Side-chain replacements in a nanobody against an archaeal SH3 domain-containing protein

Target, an SH3 domain-containing protein (possibly one domain of it) from unclassified Candidatus Bathyarchaeota: MKRQRYRVVKEHRASFPYAMLASEGDEVTVGREDPEMPGWYWCKDGRGIEMWVPSTHLAIDGKKGKFTQDYNSTELDAAVGETVQRLGESLGWIECLNGQWRYGWIPLPKLEHLD

Starting binder, a nanobody of 115 residues: EVQLVESGGGLVQTGDSLRLSCAASGSTISSFTLAWFRQAPGKQRELVARVGPGGRTNYADFAKVRFTISRDTAKQTVYLQMSSLRPEDTAVYYCAVFVRDLSYWGQGTQVTVSS

The two are predicted to dock like this:
């Protein structure tokens, strides 16, 4: 059984006040890779939204990328001691739903699995 | 803003099939992920399946073989086809939509599977 529940052990605050929402097949311009988080690329979509995108969600050809699955970049603010449910995982980040039914990504190092 | 209404629940026997429906109103949900969750007595609400705006699906392990999620974007409706039902599938089934960091939920529909 995959790990389904985590406890927050270090506070997380969303890095951006906006989100990129993409569907499979959408195109982006692919920029720099994050120096601290391999596989995360700074991308710009057709609406001018710029955001980190994990390579697990892109087919990359030079500076062009195409989403291979849907992506919601929203990060979840999280306080130490909160419990979150895992919805998915990519490149060191966990897609979460918290006890107040808020959605977003949290870095795995800020989480401790409970099951 | 978004209202979700589940239907199709009821009392069925082990081995039966059942199709749940969830109709959305108030706002267009075509750009967002739709999901089914369930909550059995005394248990936490758990993901059953989700479908993104591009049609990509994701299932919990217990659901992969026996359940199928689908969406009809034109009707703003999501479905859960359940087959080979077992008593452990007894739960309130909730429809959800994820809009950035927010989630909107229906009132739930009861599914009871007798032995």
């Amino acid at each position: 059984m995959k790990r389904q529940r985590y406890r927050v052990v270090k506070e997380h605050r969303a890095s951006f006040p906006y989100a990129m929402l993409a569907s499979e097949g959408d195109e982006v311009t692919v920029g720099r890779e994050d120096p601290e988080m391999p596989g995360w690329y700074w991308c710009k979509d057709g609406r001018g939204i710029e955001m980190w995108v994990p390579s697990t969600h892109l087919a990359i050809d030079g500076k062009k990328g195409k989403f291979t699955q849907d992506y919601n970049s929203t990060e979840l603010d999280a306080a130490v001691g909160e419990t979150v449910q895992r919805l998915g995982e990519s490149l060191g980040w966990i897609e979460c739903l918290n006890g107040q039914w808020r959605y977003g990504w949290i870095p795995l190092p800020k989480l401790e699995h409970l099951d | 803003e978004v209202q979700l209404v589940e239907s199709g629940g009821g009392l069925v026997q082990t081995g039966d099939s059942l199709r749940l429906s969830c109709a959305a109103s108030g706002s267009t949900i075509s750009s967002f992920t739709l999901a089914w969750f369930r909550q059995a007595p005394g248990k936490q609400r758990e993901l059953v399946a989700r479908v993104g705006p591009g049609g990509r699906t994701n299932y919990a392990d217990f659901a992969k073989v026996r359940f199928t999620i689908s969406r009809d974007t034109a009707k703003q409706t999501v479905y859960l086809q359940m087959s080979s039902l077992r008593p452990e599938d007894t739960a309130v089934y909730y429809c959800a939509v994820f809009v950035r960091d927010l989630s909107y939920w229906g009132q739930g529909t009861q599914v009871t599977v007798s032995s």

The site had a strand region, including target Leu87, Glu95, Leu97 and Trp101 to Tyr103, and a loop region, including Ala19, Leu21, Ser23, Glu24 and Gln69 to Asn72. The starting binder met the strands with its framework and the loops with CDR1, while CDR2 and CDR3 reached both. Numbering is sequential along each chain and follows no antibody scheme.

Every structure and binding effect described here was predicted by computation, and none was measured. Each trial made replacements in the reference, the best design up to that point, and was compared with it.

In trial 1, carrying S103T in CDR3, the binder formed a predicted interaction that roughly matched that of the reference. Ser103 had hydrogen-bonded to the backbone of target Trp101. Threonine kept that bond and, one methyl group larger, also packed on the tryptophan, but binder Trp105 lost contact with target Leu97. The changes may have cancelled, and serine stayed.

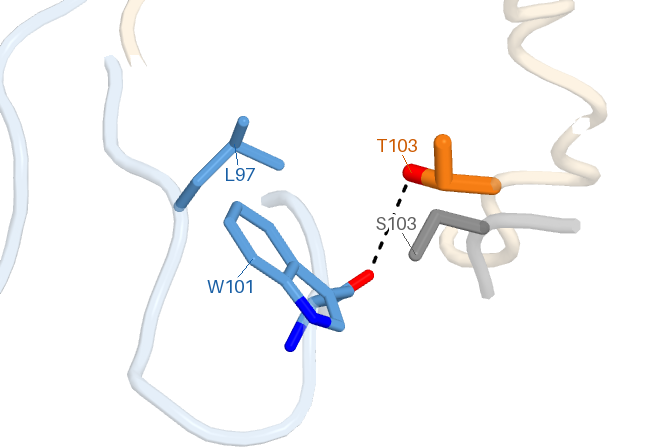
S103T beside target Leu97 and Trp101, with the old side chain gray, the new one orange and target residues blue. Here and below, any dashes link polar atoms that lie close in one sampled model; the text counts only contacts that most of the models share.

With G52H in CDR2 and L102Y in CDR3, in trial 2, the modelled complex seemed far more loosely bound. Gly52 had only grazed target Asp70, and Leu102 had rested against target Arg102. The variant could not be placed reliably on the target. Either new ring might have crowded the interface, and both were discarded.

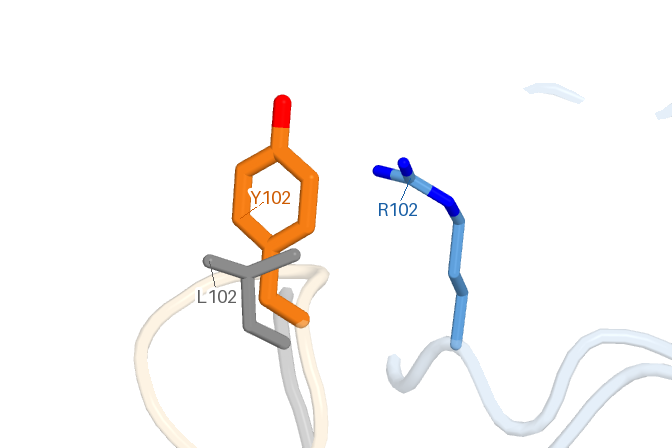
L102Y beside target Arg102.

In trial 3, F32N in CDR1 and D101A in CDR3 had essentially no effect on predicted binding. Asn32 gave up the packing of Phe32 on target Leu21. Ala101 lost the salt bridge to target Arg102 but kept the backbone-to-backbone hydrogen bond with target Tyr103, and binder Leu102 also left the arginine. The lost contacts apparently contributed little here, and the reference stood.

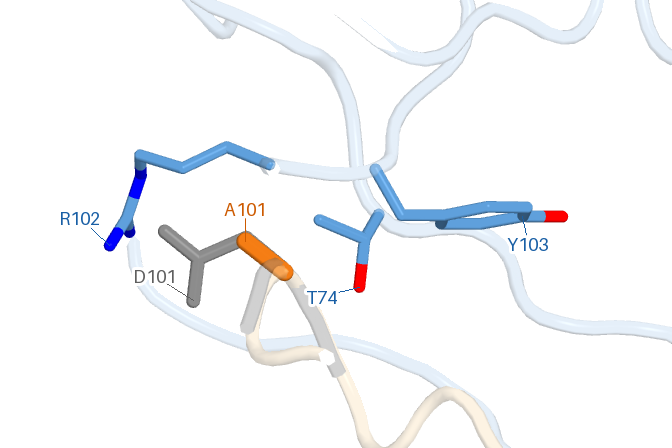
D101A with target Thr74, Arg102 and Tyr103.

Carrying R50I in CDR2 along with S103T, the binder of trial 4 formed a much weaker predicted interaction than the reference. Arg50 had packed on target Leu87, hydrogen-bonded to its backbone and made a salt bridge with target Glu95. Isoleucine can make neither polar interaction, and no dependable pose emerged. Since S103T alone had been neutral, suspicion fell on R50I. Neither was kept.

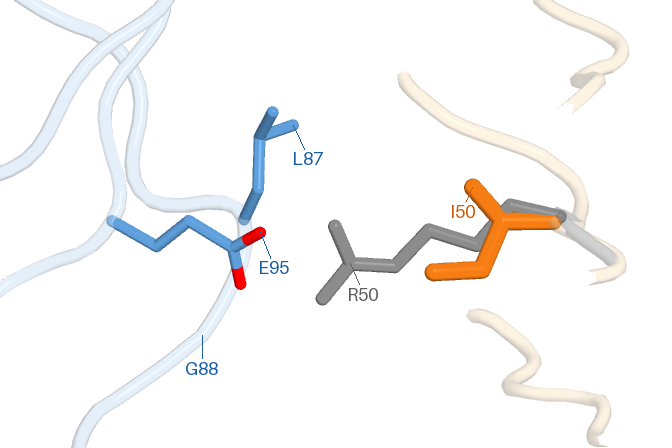
R50I, laid onto the earlier design's pose, with target Leu87, Gly88 and Glu95.

With R50M alone, in trial 5, the modelled complex seemed far looser. Methionine is long and flexible like arginine, but its side chain has no charge or hydrogen-bond donor, and the binder again lacked a convincing position. A hydrophobic chain beside target Leu87 was apparently insufficient without the polar tip, so Arg50 stayed.

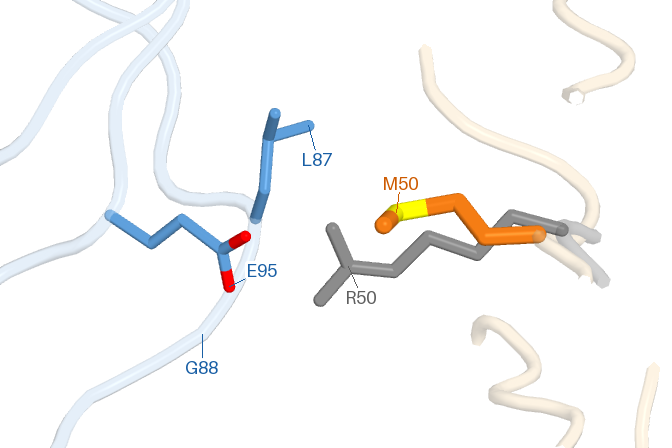
R50M with target Leu87, Gly88 and Glu95.

Trial 6 combined R50M with R56N, also in CDR2, and the pair greatly weakened predicted binding. Arg56 had lain against target Gln69, but the uncertain pose left the contacts of Asn56 unknown. R50M had been enough to cause such a loss, so little could be learned about asparagine, and both were dropped.

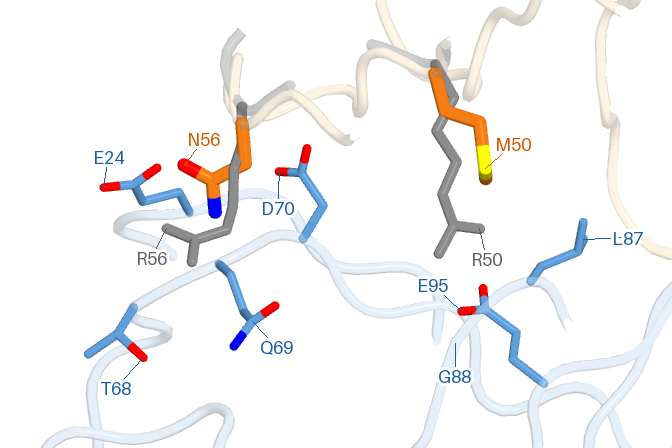
R50M and R56N, laid onto the earlier design's pose, with target Glu24, Thr68 to Asp70, Leu87, Gly88 and Glu95.

In trial 7, carrying G54Y in CDR2 and R100Y in CDR3, the binder formed a stronger predicted interaction than the reference. Tyr100 kept the backbone hydrogen bond that Arg100 had made to target Asn72 and added packing on target Ala19 and Leu21, nonpolar residues suited to a broad ring. Tyr54 exchanged the glycine's backbone bond to target Asp70 for packing on Ser23. Binder Pro53 drew away from Asp70, and binder Arg56 reached target Glu24. The trial could not apportion credit, and both tyrosines entered the reference.

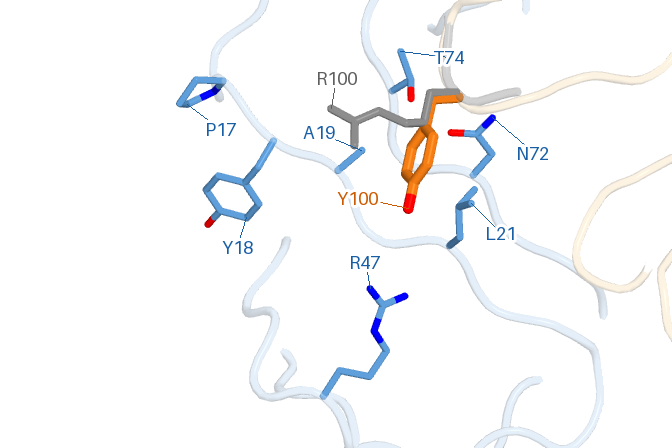
R100Y among target Pro17, Tyr18, Ala19, Leu21, Arg47, Asn72 and Thr74.

With P53K and R56L in CDR2, in trial 8, the modelled complex seemed more tightly bound. Lys53, like the proline, only brushed target Ser23 and Asp70. Leu56 still packed on target Gln69 but lost the arginine's packing and salt bridge with Glu24. Some packing by binder Gln44, Tyr54 and Leu102 also disappeared.

The new hydrogen bonds came from CDR1, where the backbone of Ser31 bonded to target Ser23, and Thr33 bonded to target Asp70 through both backbone and side chain. Removing a rigid proline or shortening residue 56 may have let the loops settle differently. Both replacements were carried forward.

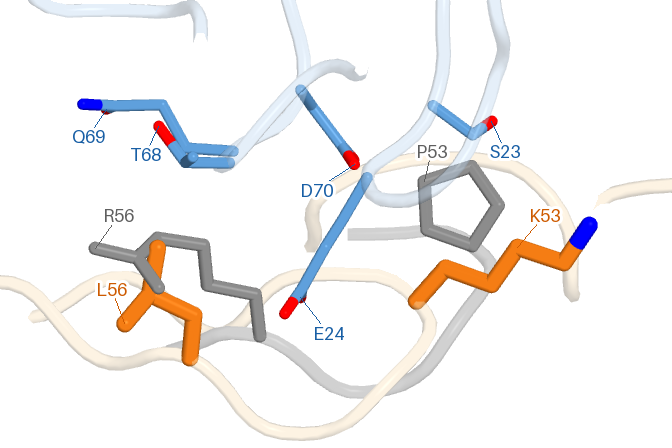
P53K and R56L with target Ser23, Glu24, Thr68, Gln69 and Asp70.

In trial 9, R50M, now made in the updated reference, sharply weakened predicted binding. Arg50 had still been engaging target Leu87 and Glu95, and without it no trustworthy pose was found. The added contacts in the loop region evidently could not compensate, and arginine was retained.

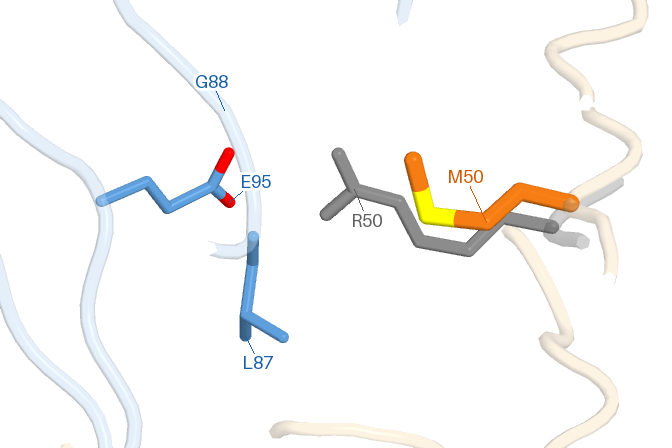
The R50M replacement beside target Leu87, Gly88 and Glu95.

Carrying Y54R and Y100I, the binder of trial 10 formed a weaker predicted interaction than the reference. Tyr54 had by then been packing on target Glu24, whereas Arg54 hydrogen-bonded to that residue's backbone and made a salt bridge with target Asp26. Ile100 kept the backbone bond to target Asn72 but packed on neither Ala19 nor Leu21. Binder Lys53 and Leu56 gained some packing, while Thr33 lost its backbone bond to target Asp70 and framework Leu47 lost contact with target Gln85 and Leu87. The gains apparently fell short of these losses, and the pair was rejected.

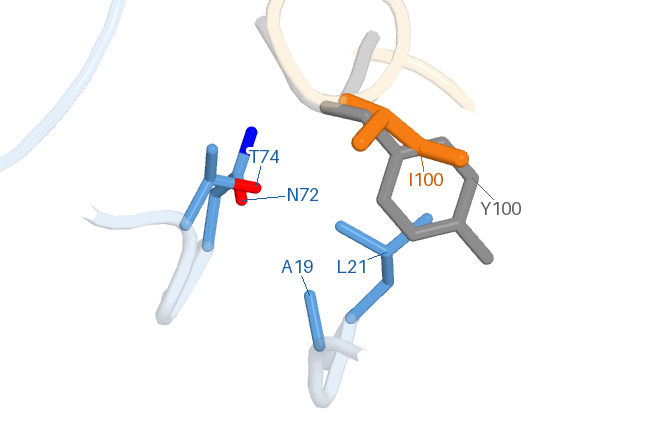
Y100I with target Ala19, Leu21, Asn72 and Thr74.

With Y100R and D101E, in trial 11, the modelled complex seemed about as tightly bound as before. Arg100 retained target Leu21 and Asn72 but lost Ala19. The longer Glu101 preserved the aspartate's bonds to target Arg102 and Tyr103 and added packing on the arginine. Binder Gln44 and Lys53 gained contacts, while Leu47 lost its bond to target Gln85 and Arg50 its packing on Leu87. These shifts may have balanced, and the reference was unchanged.

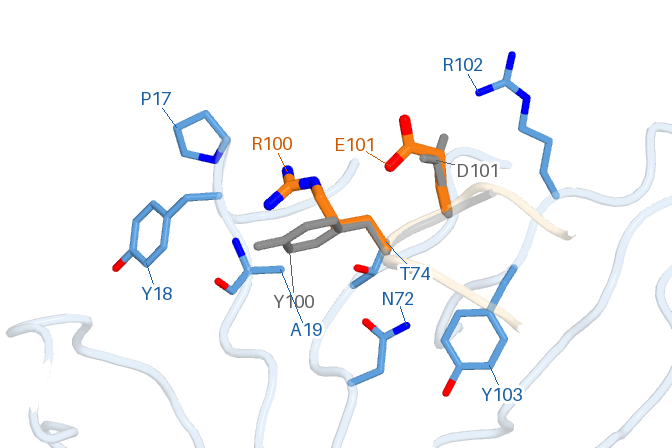
Y100R and D101E with target Pro17, Tyr18, Ala19, Asn72, Thr74, Arg102 and Tyr103.

In trial 12, G52Y greatly weakened predicted binding. Where glycine had scarcely met target Asp70, tyrosine packed on Asp70 and Gln69 and hydrogen-bonded to the latter. Binder Lys53 also gained contacts, although Arg50 stopped packing on target Leu87. These contacts did not explain so large a loss. Together with the histidine variant, the result suggested that a ring strained this part of CDR2, and glycine stayed.

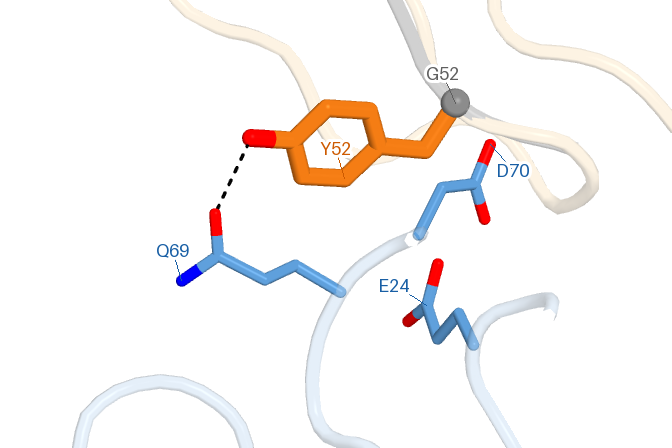
G52Y with target Glu24, Gln69 and Asp70.

Carrying Y100L alone, in trial 13, the binder formed a weaker predicted interaction than the reference. Leucine kept the backbone bond to target Asn72 and the packing on Leu21, but did not reach Ala19. This single replacement showed that tyrosine contributed something leucine could not, probably broader coverage of the patch, and Tyr100 was kept.

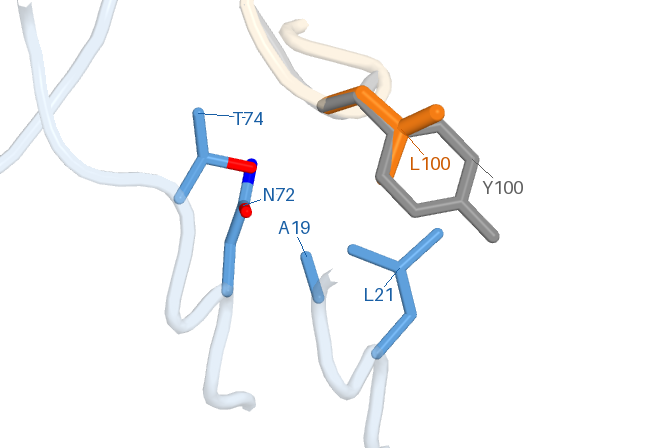
Y100L with target Ala19, Leu21, Asn72 and Thr74.

With Y54G, in trial 14, the modelled complex seemed tighter. The ring's packing on target Glu24 gave way to a hydrogen bond from the glycine backbone. Neighbouring Lys53 now packed on target Ser23 and bonded through its backbone to Asp70. Glycine may have let CDR2 fit these polar loops more closely, and it joined the reference. This return to the starting residue also suggested that the gain in trial 7 had come from Tyr100, although the surrounding sequence had since changed.

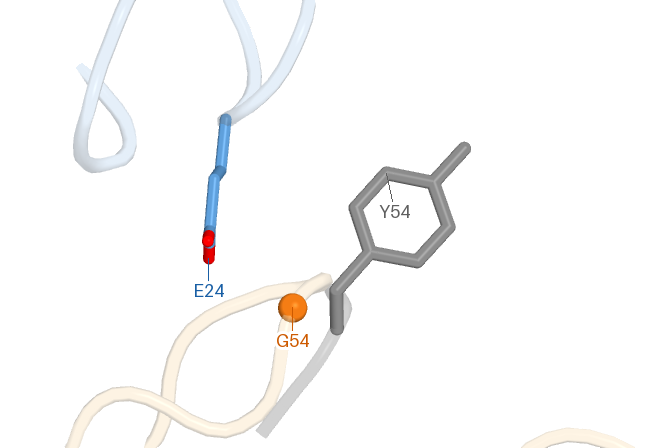
Y54G beside target Glu24.

In trial 15, K53S improved predicted binding. Serine kept the backbone hydrogen bond to target Asp70 and added one from its side chain, while the lysine's packing on target Ser23 and the bond from binder Gly54 to target Glu24 were lost. Lysine had formed no salt bridge with the aspartate, so a short, well-placed hydroxyl seemed more useful than an opposite charge. Ser53 was carried forward.

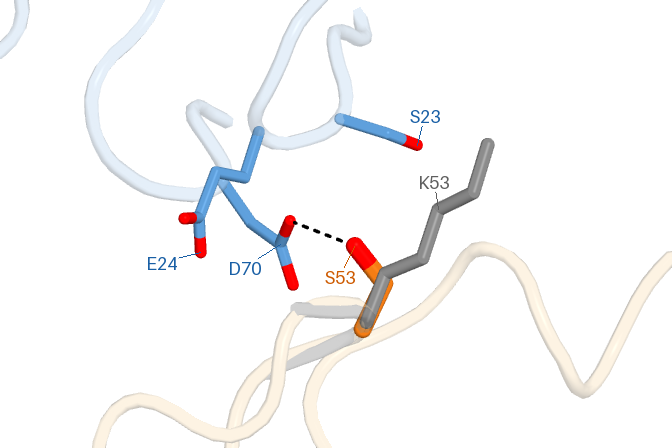
K53S with target Ser23, Glu24 and Asp70.

Carrying Y100E, in trial 16, the binder formed a much weaker predicted interaction than the reference. Glutamate kept contact with target Leu21 and Asn72 but lost Ala19. Binder Phe32 also left Leu21, and Leu47 left target Gln85 and Leu87, although Gln44 regained packing on target Arg5. A carboxylate is costly to bury against nonpolar residues, whereas the longer arginine tolerated earlier could perhaps hold its charge clear. The replacement was discarded.

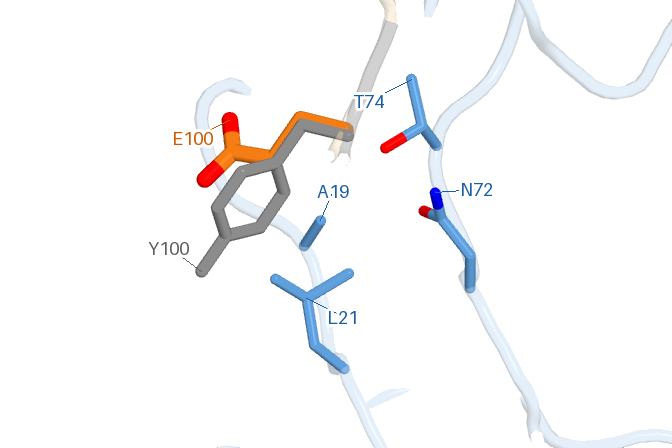
Y100E with target Ala19, Leu21, Asn72 and Thr74.

The best design overall was that of trial 15, which differed from the start by P53S, R56L and R100Y. It had a confidently modelled interface and was predicted to bind far better than the starting binder.

Final sequence: EVQLVESGGGLVQTGDSLRLSCAASGSTISSFTLAWFRQAPGKQRELVARVGSGGLTNYADFAKVRFTISRDTAKQTVYLQMSSLRPEDTAVYYCAVFVYDLSYWGQGTQVTVSS

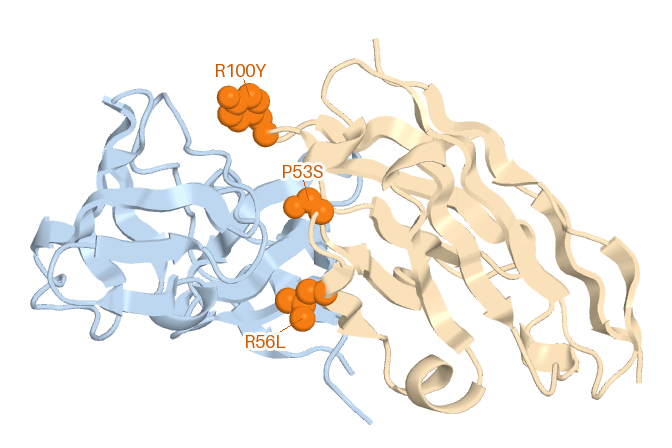
The whole final complex, with the target pale blue, the binder pale orange and side chains that differ from the start shown as orange spheres.

On the target's strands, the predictions favored binder Arg50, which combined packing, hydrogen bonding and charge against target Leu87 and Glu95. Around it, binder Phe37, Leu47, Phe98 and Trp105 covered the hydrophobic surface of target Leu87, Leu97, Trp101 and Tyr103, though these binder positions were never varied. Position 101 appeared tolerant in paired replacements, keeping its backbone bond to Tyr103 throughout, and position 103 accepted serine or threonine.

On the target's loops, the predictions favored tyrosine at binder position 100, spanning target Ala19 and Leu21, and small hydroxyl residues, Thr33 and Ser53, bonding to target Asp70. They also favored glycine at 52 and 54, and accommodated leucine at 56 against target Gln69. They argued against a nonpolar residue in place of Arg50, a ring at 52, and a smaller aliphatic or, especially, an acidic side chain at 100.